# Mutating a nanobody against a putative transcriptional regulator from Oxalobacteraceae

Target sequence: MKPMKFGIATVAEQRARSLAIAAGARQRMPGEPDVWFPSISALASVLSDENMALLRCIREAKPESMKELARLAGKQESNVSRSLHTMQEYGLVRLVKTGRTVKPEVAVSEVTLSLPC

Starting nanobody, numbered sequentially along the chain: QVQLQESGGGLVQAGGSLRLSCATSTHLSSLNLVAWFRQAPGKEREFVAVLFLGDGSTDYANSVKNRFTISRDNAKNTVYLQMNSLKPEDTAVYYCAAVRKTPGGSFKLGGFNWGQGTQVTVSS

The two are predicted to dock like this:
Amino acid sequence: MKPMKFGIATVAEQRARSLAIAAGARQRMPGEPDVWFPSISALASVLSDENMALLRCIREAKPESMKELARLAGKQESNVSRSLHTMQEYGLVRLVKTGRTVKPEVAVSEVTLSLPC
Amino acid sequence: QVQLQESGGGLVQAGGSLRLSCATSTHLSSLNLVAWFRQAPGKEREFVAVLFLGDGSTDYANSVKNRFTISRDNAKNTVYLQMNSLKPEDTAVYYCAAVRKTPGGSFKLGGFNWGQGTQVTVSS
């Protein structure tokens, strides 16, 4: 498990930075965020209260399947599955096949947010 | 992971035209952007053009403005670079690159997937 750092930058700033890095005109600085969101509300669509509660539930209860996690969270399995696949894309969760079931596992030790003020 | 394949490069006289193609392994709707870069021998890779697939906006390097046009064909999962009024200075290997969409409109640093490149040579 490893820590993950998120940052906020406007779409224009993200676009310019990424193209410059791809062209080799800018180097990635040590300690830079792994993922950039255009706004706090965009970040909240991934680090929502609901998704953070799912992460806590996975860490604490260690469910053996998505069905068990959905039951523990009081949610429909399809909604939980969508949330977990989103979080897996960001590296927050791993979805591990165990026989015919899929077991969710937390993939990060902590999440930090870097906000320039 | 998105696989990209460029084609359409070749030898052309100054003032001529070429159209490069970048075929993607996924629907273009799954991508945030597709961009073209180029690298001449002994030079650093440089930005040429970008298409942002969410809003359809484009941007170009000053050296190619009004000569090059980036476009797409969703049915073929292909992005094009139309290159007109070519100059010997445009001689380079041209690479397409793409970044996948992510929920919430985020951008992952180092998330570019690169093609293998296609050679464009402009003779005087």
């Amino acid at each position: 498990m490893k820590p993950m750092k998120f940052g906020i930058a406007t779409v224009a700033e993200q676009r310019a930075r990424s193209l410059a890095i791809a062209a080799g005109a800018r180097q990635r600085m040590p300690g830079e965020p792994d993922v950039w969101f255009p706004s706090i509300s965009a970040l909240a669509s991934v680090l929502s209260d609901e998704n953070m509660a799912l992460l806590r539930c996975i860490r604490e209860a260690k469910p053996e399947s998505m069905k068990e996690l959905a039951r523990l969270a009081g949610k429909q399995e399809s909604n939980v599955s969508r949330s977990l696949h989103t979080m897996q894309e960001y590296g927050l969760v791993r979805l591990v096949k165990t026989g015919r079931t899929v077991k969710p596992e937390v993939a990060v030790s902590e999440v930090t947010l870097s906000l320039p003020c | 992971q998105v696989q990209l394949q460029e084609s359409g490069g070749g030898l052309v006289q100054a003032g001529g035209s070429l159209r490069l193609s970048c075929a993607t392994s996924t629907h273009l709707s799954s991508l945030n952007l597709v961009a073209w870069f180029r690298q001449a021998p002994g030079k650093e890779r440089e930005f040429v053009a970008v298409l942002f697939l969410g809003d359809g906006s484009t941007d170009y390097a000053n050296s190619v403005k009004n000569r090059f046009t980036i476009s797409r064909d969703n049915a073929k999962n292909t992005v094009y670079l139309q290159m007109n009024s070519l100059k010997p200075e445009d001689t380079a290997v041209y690479y397409c690159a793409a970044v996948r969409k992510t929920p919430g409109g985020s951008f992952k640093l180092g998330g570019f997937n690169w093609g293998q490149g296609t050679q464009v040579t402009v003779s005087s």

All structures and effects on binding described here come from a predictive model, not from experiment.

## Trial 1: glycine 104 to arginine, serine 106 to histidine, leucine 109 to aspartate

Per the model, these three CDR3 mutations leave binding about level with the parent sequence, for now the starting nanobody. That nanobody cannot be placed reliably on the target. In the variant, Arg104 and His106 touch target Tyr90, and Asp109 forms salt bridges with target Arg17 and Arg28, although close to the like charge of target Glu32. These contacts bring no clear gain, so the mutations are dropped.

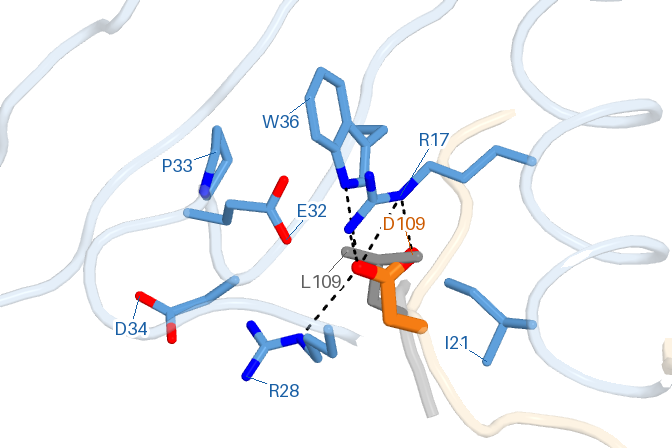
Leucine 109 to aspartate near target Arg17, Arg28 and Glu32, with the old side chain gray, the new one orange and target residues blue. These views use one predicted model apiece and draw its polar contacts as dashes; the text follows the consensus of the predictions, so the two can differ.

## Trial 2: threonine 102 to valine, phenylalanine 107 to isoleucine, phenylalanine 112 to glycine

Our model estimates that these CDR3 mutations make little difference to binding. They remove a hydroxyl and two aromatic rings, but neither sequence docks convincingly, so there are no contacts to compare. The parent sequence stays.

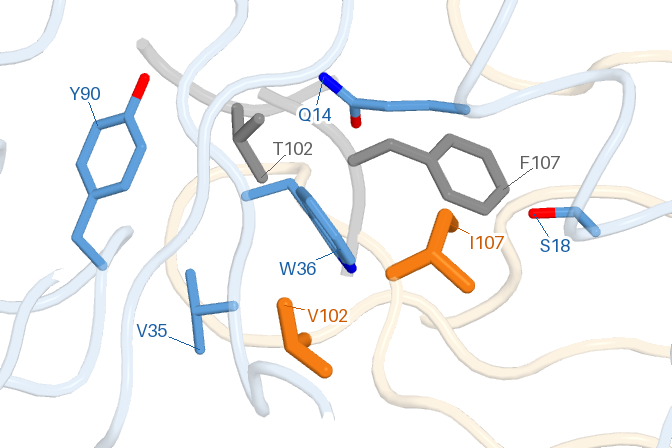
Phenylalanine 107 to isoleucine and threonine 102 to valine, with target Gln14, Trp36 and Tyr90.

## Trial 3: phenylalanine 52 to glutamine, serine 106 to alanine

With this pair, the nanobody is predicted to bind far more strongly than the parent sequence. A defined pose replaces the uncertain one. Gln52 in CDR2 hydrogen-bonds to Arg15 on a target helix, while Ala106 in CDR3 nestles between target Phe37 and Tyr90. A methyl group plausibly suits that aromatic setting better than a hydroxyl, though either mutation could be responsible. Both carry forward.

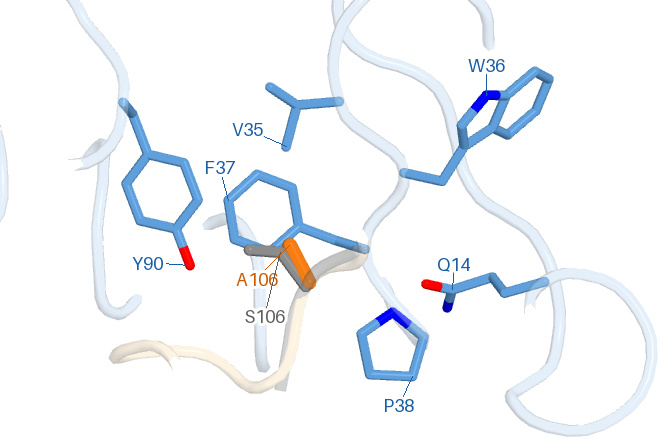
Serine 106 to alanine, with target Val35, Phe37 and Tyr90.

## Trial 4: leucine 33 to asparagine, arginine 100 to lysine, alanine 106 to serine

If we introduce these three, we see much looser predicted binding. In the parent sequence, Leu33 in CDR1 leans on target Arg15, Arg100 in CDR3 forms a salt bridge with target Glu89, and Ala106 meets the two aromatic rings. The variant loses its defined pose. Making two nonpolar contacts polar may be costly, and lysine may not reproduce arginine's geometry, but these effects cannot be separated. None is kept.

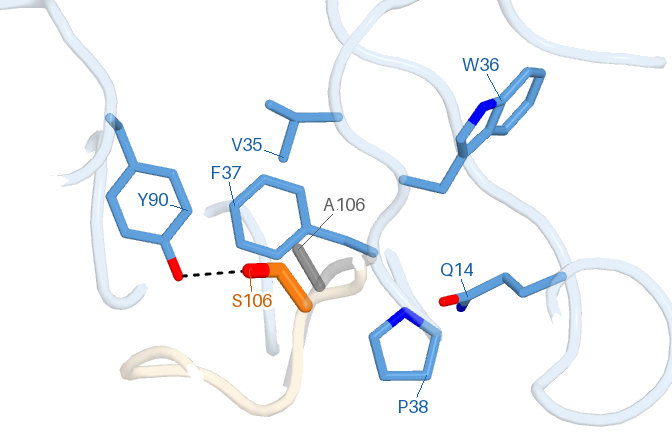
Alanine 106 to serine, with target Phe37, Pro38 and Tyr90.

## Trial 5: lysine 108 to arginine, leucine 109 to serine

Of the parent sequence and this CDR3 variant, the better predicted binder is the parent. Arg108 keeps lysine's contact with target Tyr90 and its hydrogen bond to the target Glu89 backbone, but loses the Glu89 salt bridge and the contact with target Val35. Ser109 gives up leucine's packing against target Arg28 and adds a hydrogen bond to the backbone of target Asp34. The losses apparently outweigh that bond, and the pair is discarded.

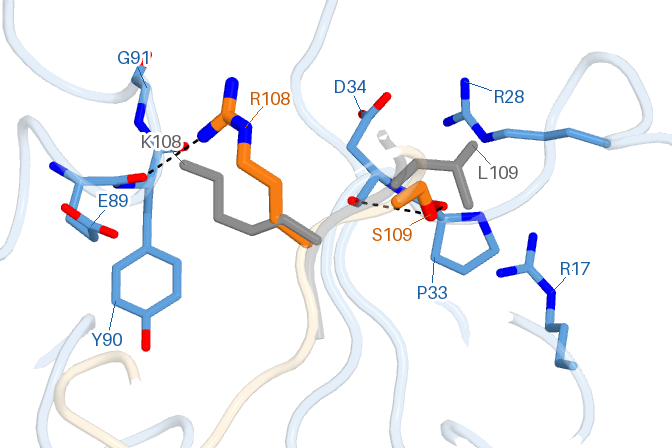
Lysine 108 to arginine and leucine 109 to serine, with target Arg28, Asp34, Glu89 and Tyr90.

## Trial 6: asparagine 32 to phenylalanine, glycine 104 to phenylalanine, phenylalanine 107 to threonine

This triple mutant is a predicted hit comparable to the parent sequence. Phe32 in CDR1 reaches target Val11, where asparagine had no lasting contact. Phe104 covers target Ala42, Ser45, Val46 and Thr86, a helical surface that glycine mostly just skims. Thr107 adds a hydrogen bond to target Gln14 but surrenders the ring's contacts with target Arg15 and Ser18. Gains and losses may cancel, and the parent sequence stands.

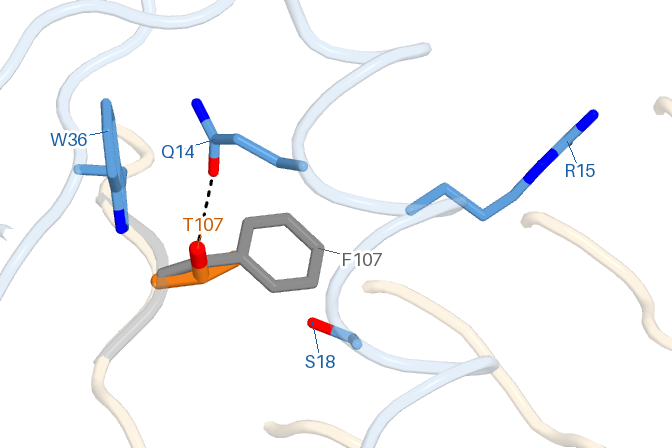
Phenylalanine 107 to threonine, with target Gln14, Arg15, Ser18 and Trp36.

## Trial 7: threonine 102 to glycine, alanine 106 to proline

Per the model, binding after these two mutations falls far below that of the parent sequence. No reliable pose remains. Glycine removes the side chain that touched target Glu89 and hydrogen-bonded to target Tyr90. Proline constrains the backbone beside the binder's Phe107, which pairs with the target strand at Trp36. Either could unsettle CDR3, and neither is retained.

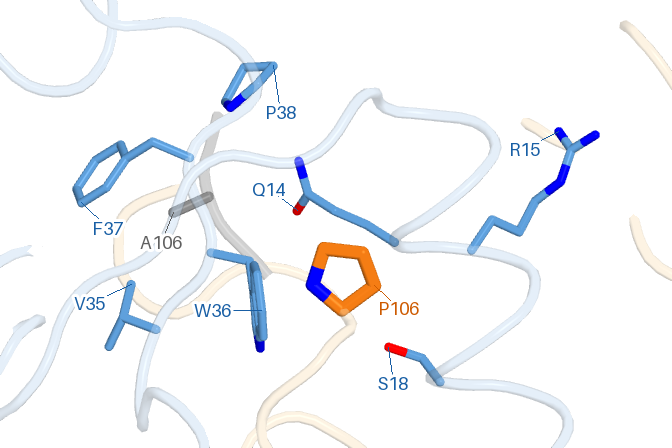
Alanine 106 to proline, with the variant laid onto the earlier design's pose near target Val35, Trp36 and Phe37.

## Trial 8: leucine 33 to valine, alanine 35 to glycine, lysine 108 to proline

Our model estimates that these mutations greatly diminish binding. Again the nanobody cannot be placed with confidence. In CDR1, valine shortens the side chain that rested on target Arg15, and glycine removes a methyl that only grazed target Leu19. Proline cannot supply Lys108's salt bridge to target Glu89 and may also distort CDR3. All three are set aside.

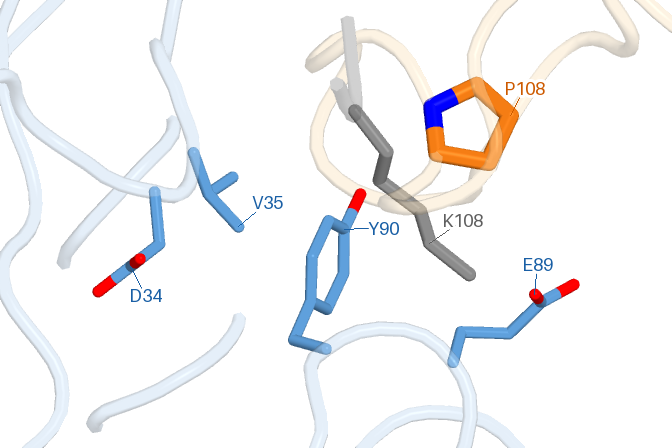
Lysine 108 to proline, with target Val35, Glu89 and Tyr90.

## Trial 9: asparagine 32 to phenylalanine, threonine 102 to leucine, phenylalanine 107 to threonine

This combination is computed to bind more strongly than the parent sequence. Phe32 now spreads over target Val11, Gln14 and Arg15. Leu102 lies against target Tyr90, giving up threonine's hydrogen bond, while neighbouring Pro103 gains contact with target Glu89. Thr107 hydrogen-bonds to target Gln14 and preserves the backbone pairing with target Trp36. The gain comes even though the binder's Lys108 loses its salt bridge and packing.

Trial 6 shared two of these mutations, so the difference lies in having Leu102, lacking Phe104, or both. All three mutations enter the parent sequence.

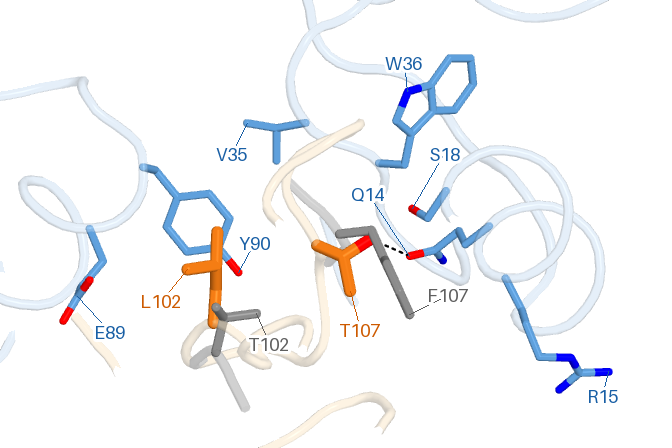
Phenylalanine 107 to threonine and threonine 102 to leucine, with target Gln14, Trp36, Glu89 and Tyr90.

## Trial 10: arginine 100 to leucine, proline 103 to valine, alanine 106 to serine

If we make these CDR3 mutations, the model shows looser binding. Leu100 cannot form the salt bridge with target Glu89 and finds no other stable partner. Val103 still touches target Thr86 but trades packing against Glu89 for a backbone hydrogen bond. Ser106 stays between the target's aromatic rings and hydrogen-bonds to Tyr90. The extra hydrogen bonds seem not to repay the lost charge pair and proline rigidity, so the parent sequence remains.

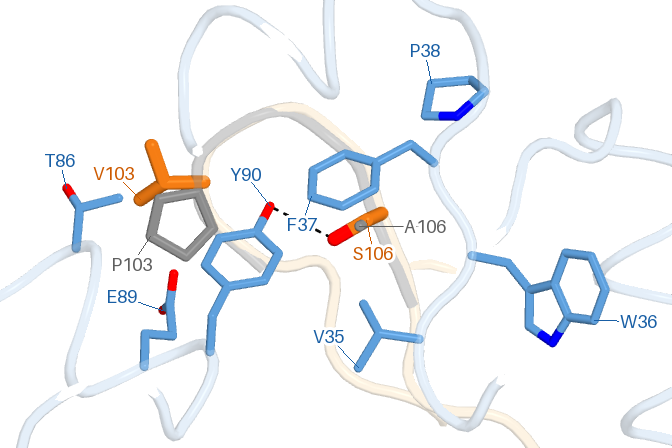
Alanine 106 to serine and proline 103 to valine, with target Phe37, Thr86, Glu89 and Tyr90.

## Trial 11: glycine 104 to phenylalanine, leucine 109 to serine

Between the parent sequence and this variant, the model prefers the variant as a binder. Phe104 turns glycine's glancing approach into real packing against target Ala42, Ser45 and Val46, small residues that leave room for a ring. Ser109 sheds leucine's contacts with target Arg17, Ile21 and Glu32, but hydrogen-bonds to target Arg28 and keeps the backbone bond to target Asp34.

Each mutation appeared earlier in a combination that brought no gain, so context probably matters. Both carry forward.

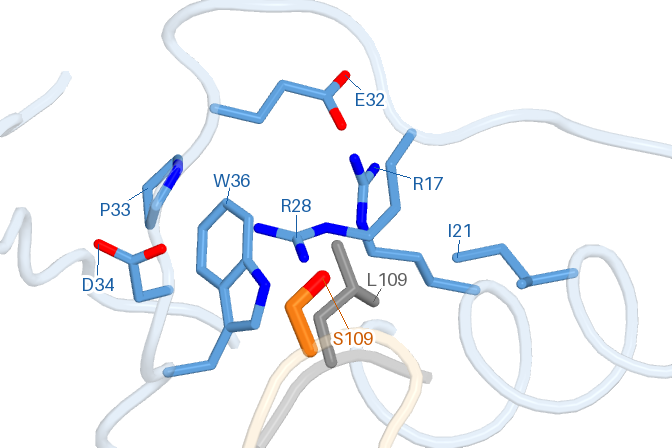
Leucine 109 to serine, with target Arg17, Ile21, Arg28 and Asp34.

## Trial 12: phenylalanine 32 to tyrosine, alanine 106 to valine

The double mutant is a far weaker predicted hit than the parent sequence. Tyr32 holds on to target Val11 but loses Gln14 and Arg15. Val106 still meets target Phe37 and Tyr90, yet the binder's Pro103 comes away from target Thr86, Glu89 and Tyr90. A branched side chain at 106 may be wedging the loop outward, though tyrosine could contribute. Neither is kept.

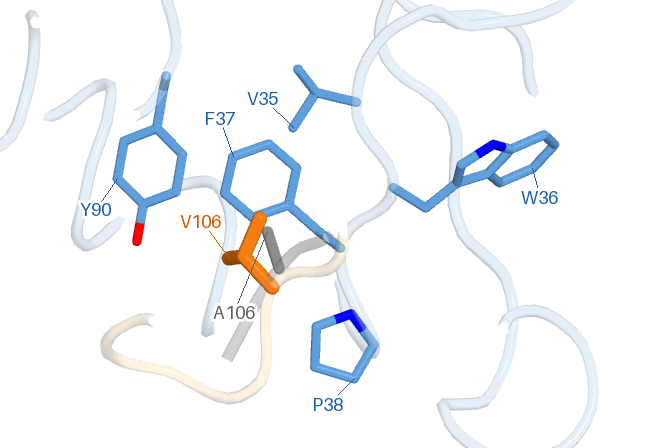
Alanine 106 to valine, with target Trp36, Phe37 and Tyr90.

## Trial 13: phenylalanine 104 to leucine, phenylalanine 112 to methionine

Per the model, binding moves downward from the parent sequence after these CDR3 mutations. Leu104 reaches target Ala42 and Ser45 but not Val46. Met112 keeps only target Ser18, whereas the ring also covered Leu19 and Ala22. Both replacements are hydrophobic, which suggests that a ring's breadth matters at one or both sites. New contacts from the binder's Val50 and Gln52 do not compensate, and both phenylalanines stay.

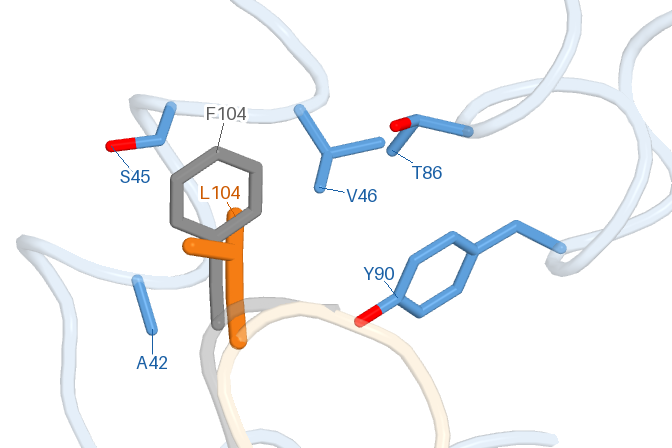
Phenylalanine 104 to leucine, with target Ala42, Ser45 and Val46.

## Trial 14: alanine 106 to valine, threonine 107 to valine

Our model estimates that the two valines sharply diminish binding. Val107 has threonine's shape and keeps the backbone pairing with target Trp36, but lacks the hydroxyl to bond with target Gln14. Val106 retains its aromatic neighbours, and the binder's Pro103 again loses target Tyr90. Two large drops with Val106 point toward crowding, although it is never tested alone. The parent sequence is unchanged.

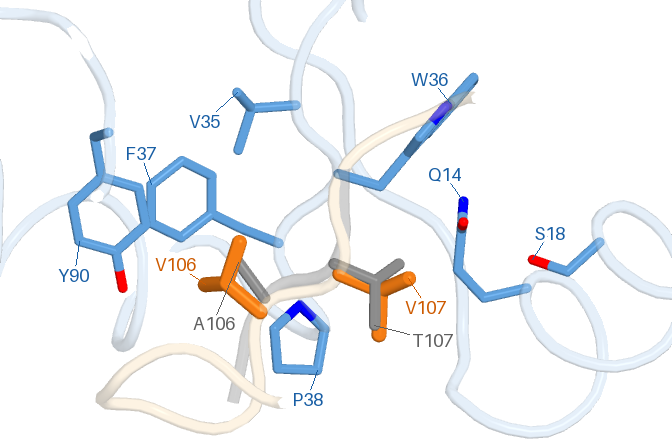
Alanine 106 to valine and threonine 107 to valine, with target Gln14, Trp36, Phe37 and Tyr90.

## Trial 15: valine 50 to methionine, leucine 102 to proline

This variant is predicted to bind far more weakly than the parent sequence. Met50 in CDR2 adds target Arg15 to valine's contact with target Leu19, but the binder's framework Phe37 loses Leu19, perhaps displaced by the longer chain. Pro102 keeps target Tyr90 and loses target Glu89, while Pro103 slips off Tyr90. Consecutive prolines may bend CDR3 unfavorably. Both mutations are dropped.

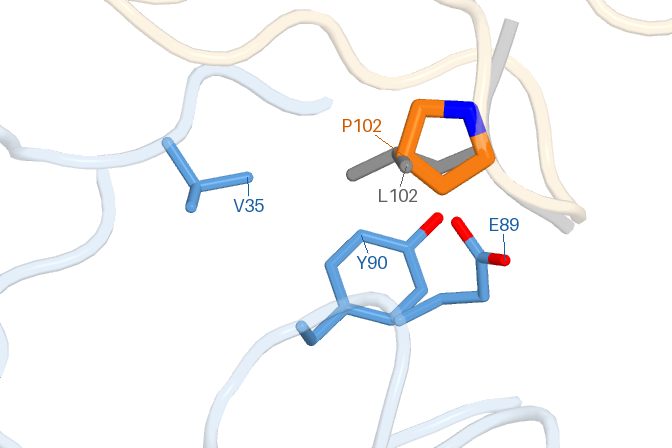
Leucine 102 to proline, with target Val35, Glu89 and Tyr90.

## Trial 16: phenylalanine 32 to glycine, serine 109 to aspartate

If we introduce this pair, predicted binding loosens. Gly32 abandons the ring's contacts with target Val11, Gln14 and Arg15. Asp109 looks attractive, forming salt bridges with target Arg17 and Arg28 and a hydrogen bond to target Trp36, but it again sits near target Glu32. Repulsion there, the missing ring, or both could explain the decline. The parent sequence is retained.

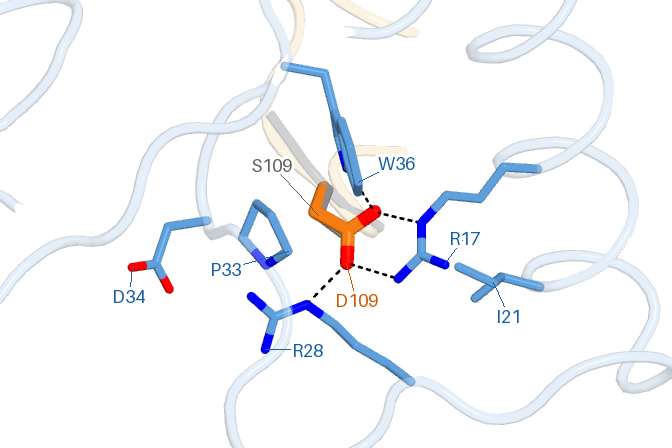
Serine 109 to aspartate, with target Arg17, Arg28, Asp34 and Trp36.

## Trial 17: phenylalanine 32 to leucine, glutamine 52 to serine

Of the parent sequence and this variant, the parent is the better predicted binder. Leu32 only brushes target Val11 and Gln14 and no longer reaches Arg15. Ser52 hydrogen-bonds to target Arg15, which glutamine by now hardly touches. That bond apparently cannot make up for the lost aromatic packing, and neither mutation is adopted.

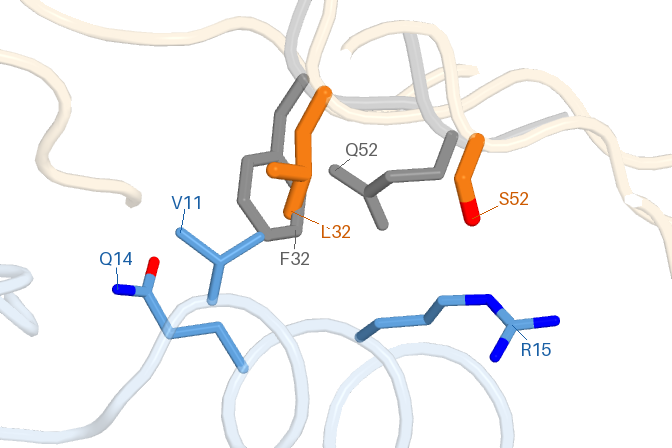
Phenylalanine 32 to leucine and glutamine 52 to serine, with target Val11, Gln14 and Arg15.

## The final design

The best design is the parent sequence established in trial 11, carrying the new residues Phe32, Gln52, Leu102, Phe104, Ala106, Thr107 and Ser109. It has a confidently modelled interface and is predicted to bind far better than the starting nanobody.

Final sequence: QVQLQESGGGLVQAGGSLRLSCATSTHLSSLFLVAWFRQAPGKEREFVAVLQLGDGSTDYANSVKNRFTISRDNAKNTVYLQMNSLKPEDTAVYYCAAVRKLPFGATKSGGFNWGQGTQVTVSS

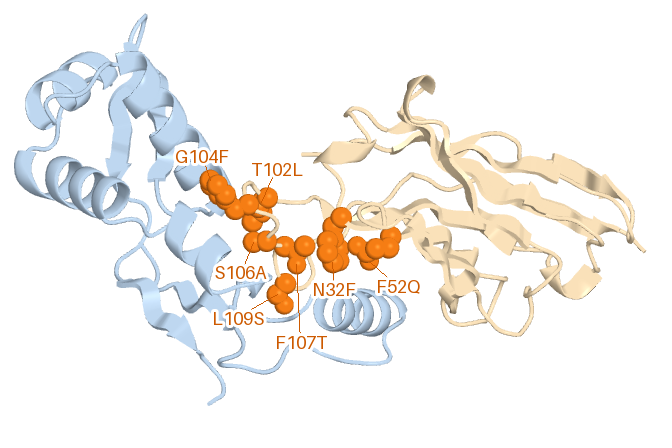
The whole final complex, with the target pale blue, the binder pale orange and side chains that differ from the start as orange spheres.

## What this target wants from a binder

The predictions favor broad nonpolar coverage of the target helix running from Val11 to Ala23. The binder's Phe32 and Leu33 cover its near end, with Ser57 hydrogen-bonding to target Arg15. The binder's Val50, Phe112 and framework Phe37, Phe47 and Trp114 gather around target Leu19 and Ala22.

In CDR3, the model favors arginine at 100 for target Glu89, leucine and proline at 102 and 103 against target Glu89 and Tyr90, and phenylalanine at 104 over target Ala42, Ser45 and Val46. Position 106 does best with alanine between target Phe37 and Tyr90. Small hydroxyl residues at 107 and 109 bond to target Gln14 and Arg28, while their backbones pair with target Trp36 and Asp34.

The predictions argue against new prolines in CDR3, larger or polar residues at 106, and replacing the phenylalanines at 32, 104 and 112. Extra hydrogen bonds or salt bridges do not reliably make up for lost packing. Since every trial changes several residues, each single-position preference remains an inference.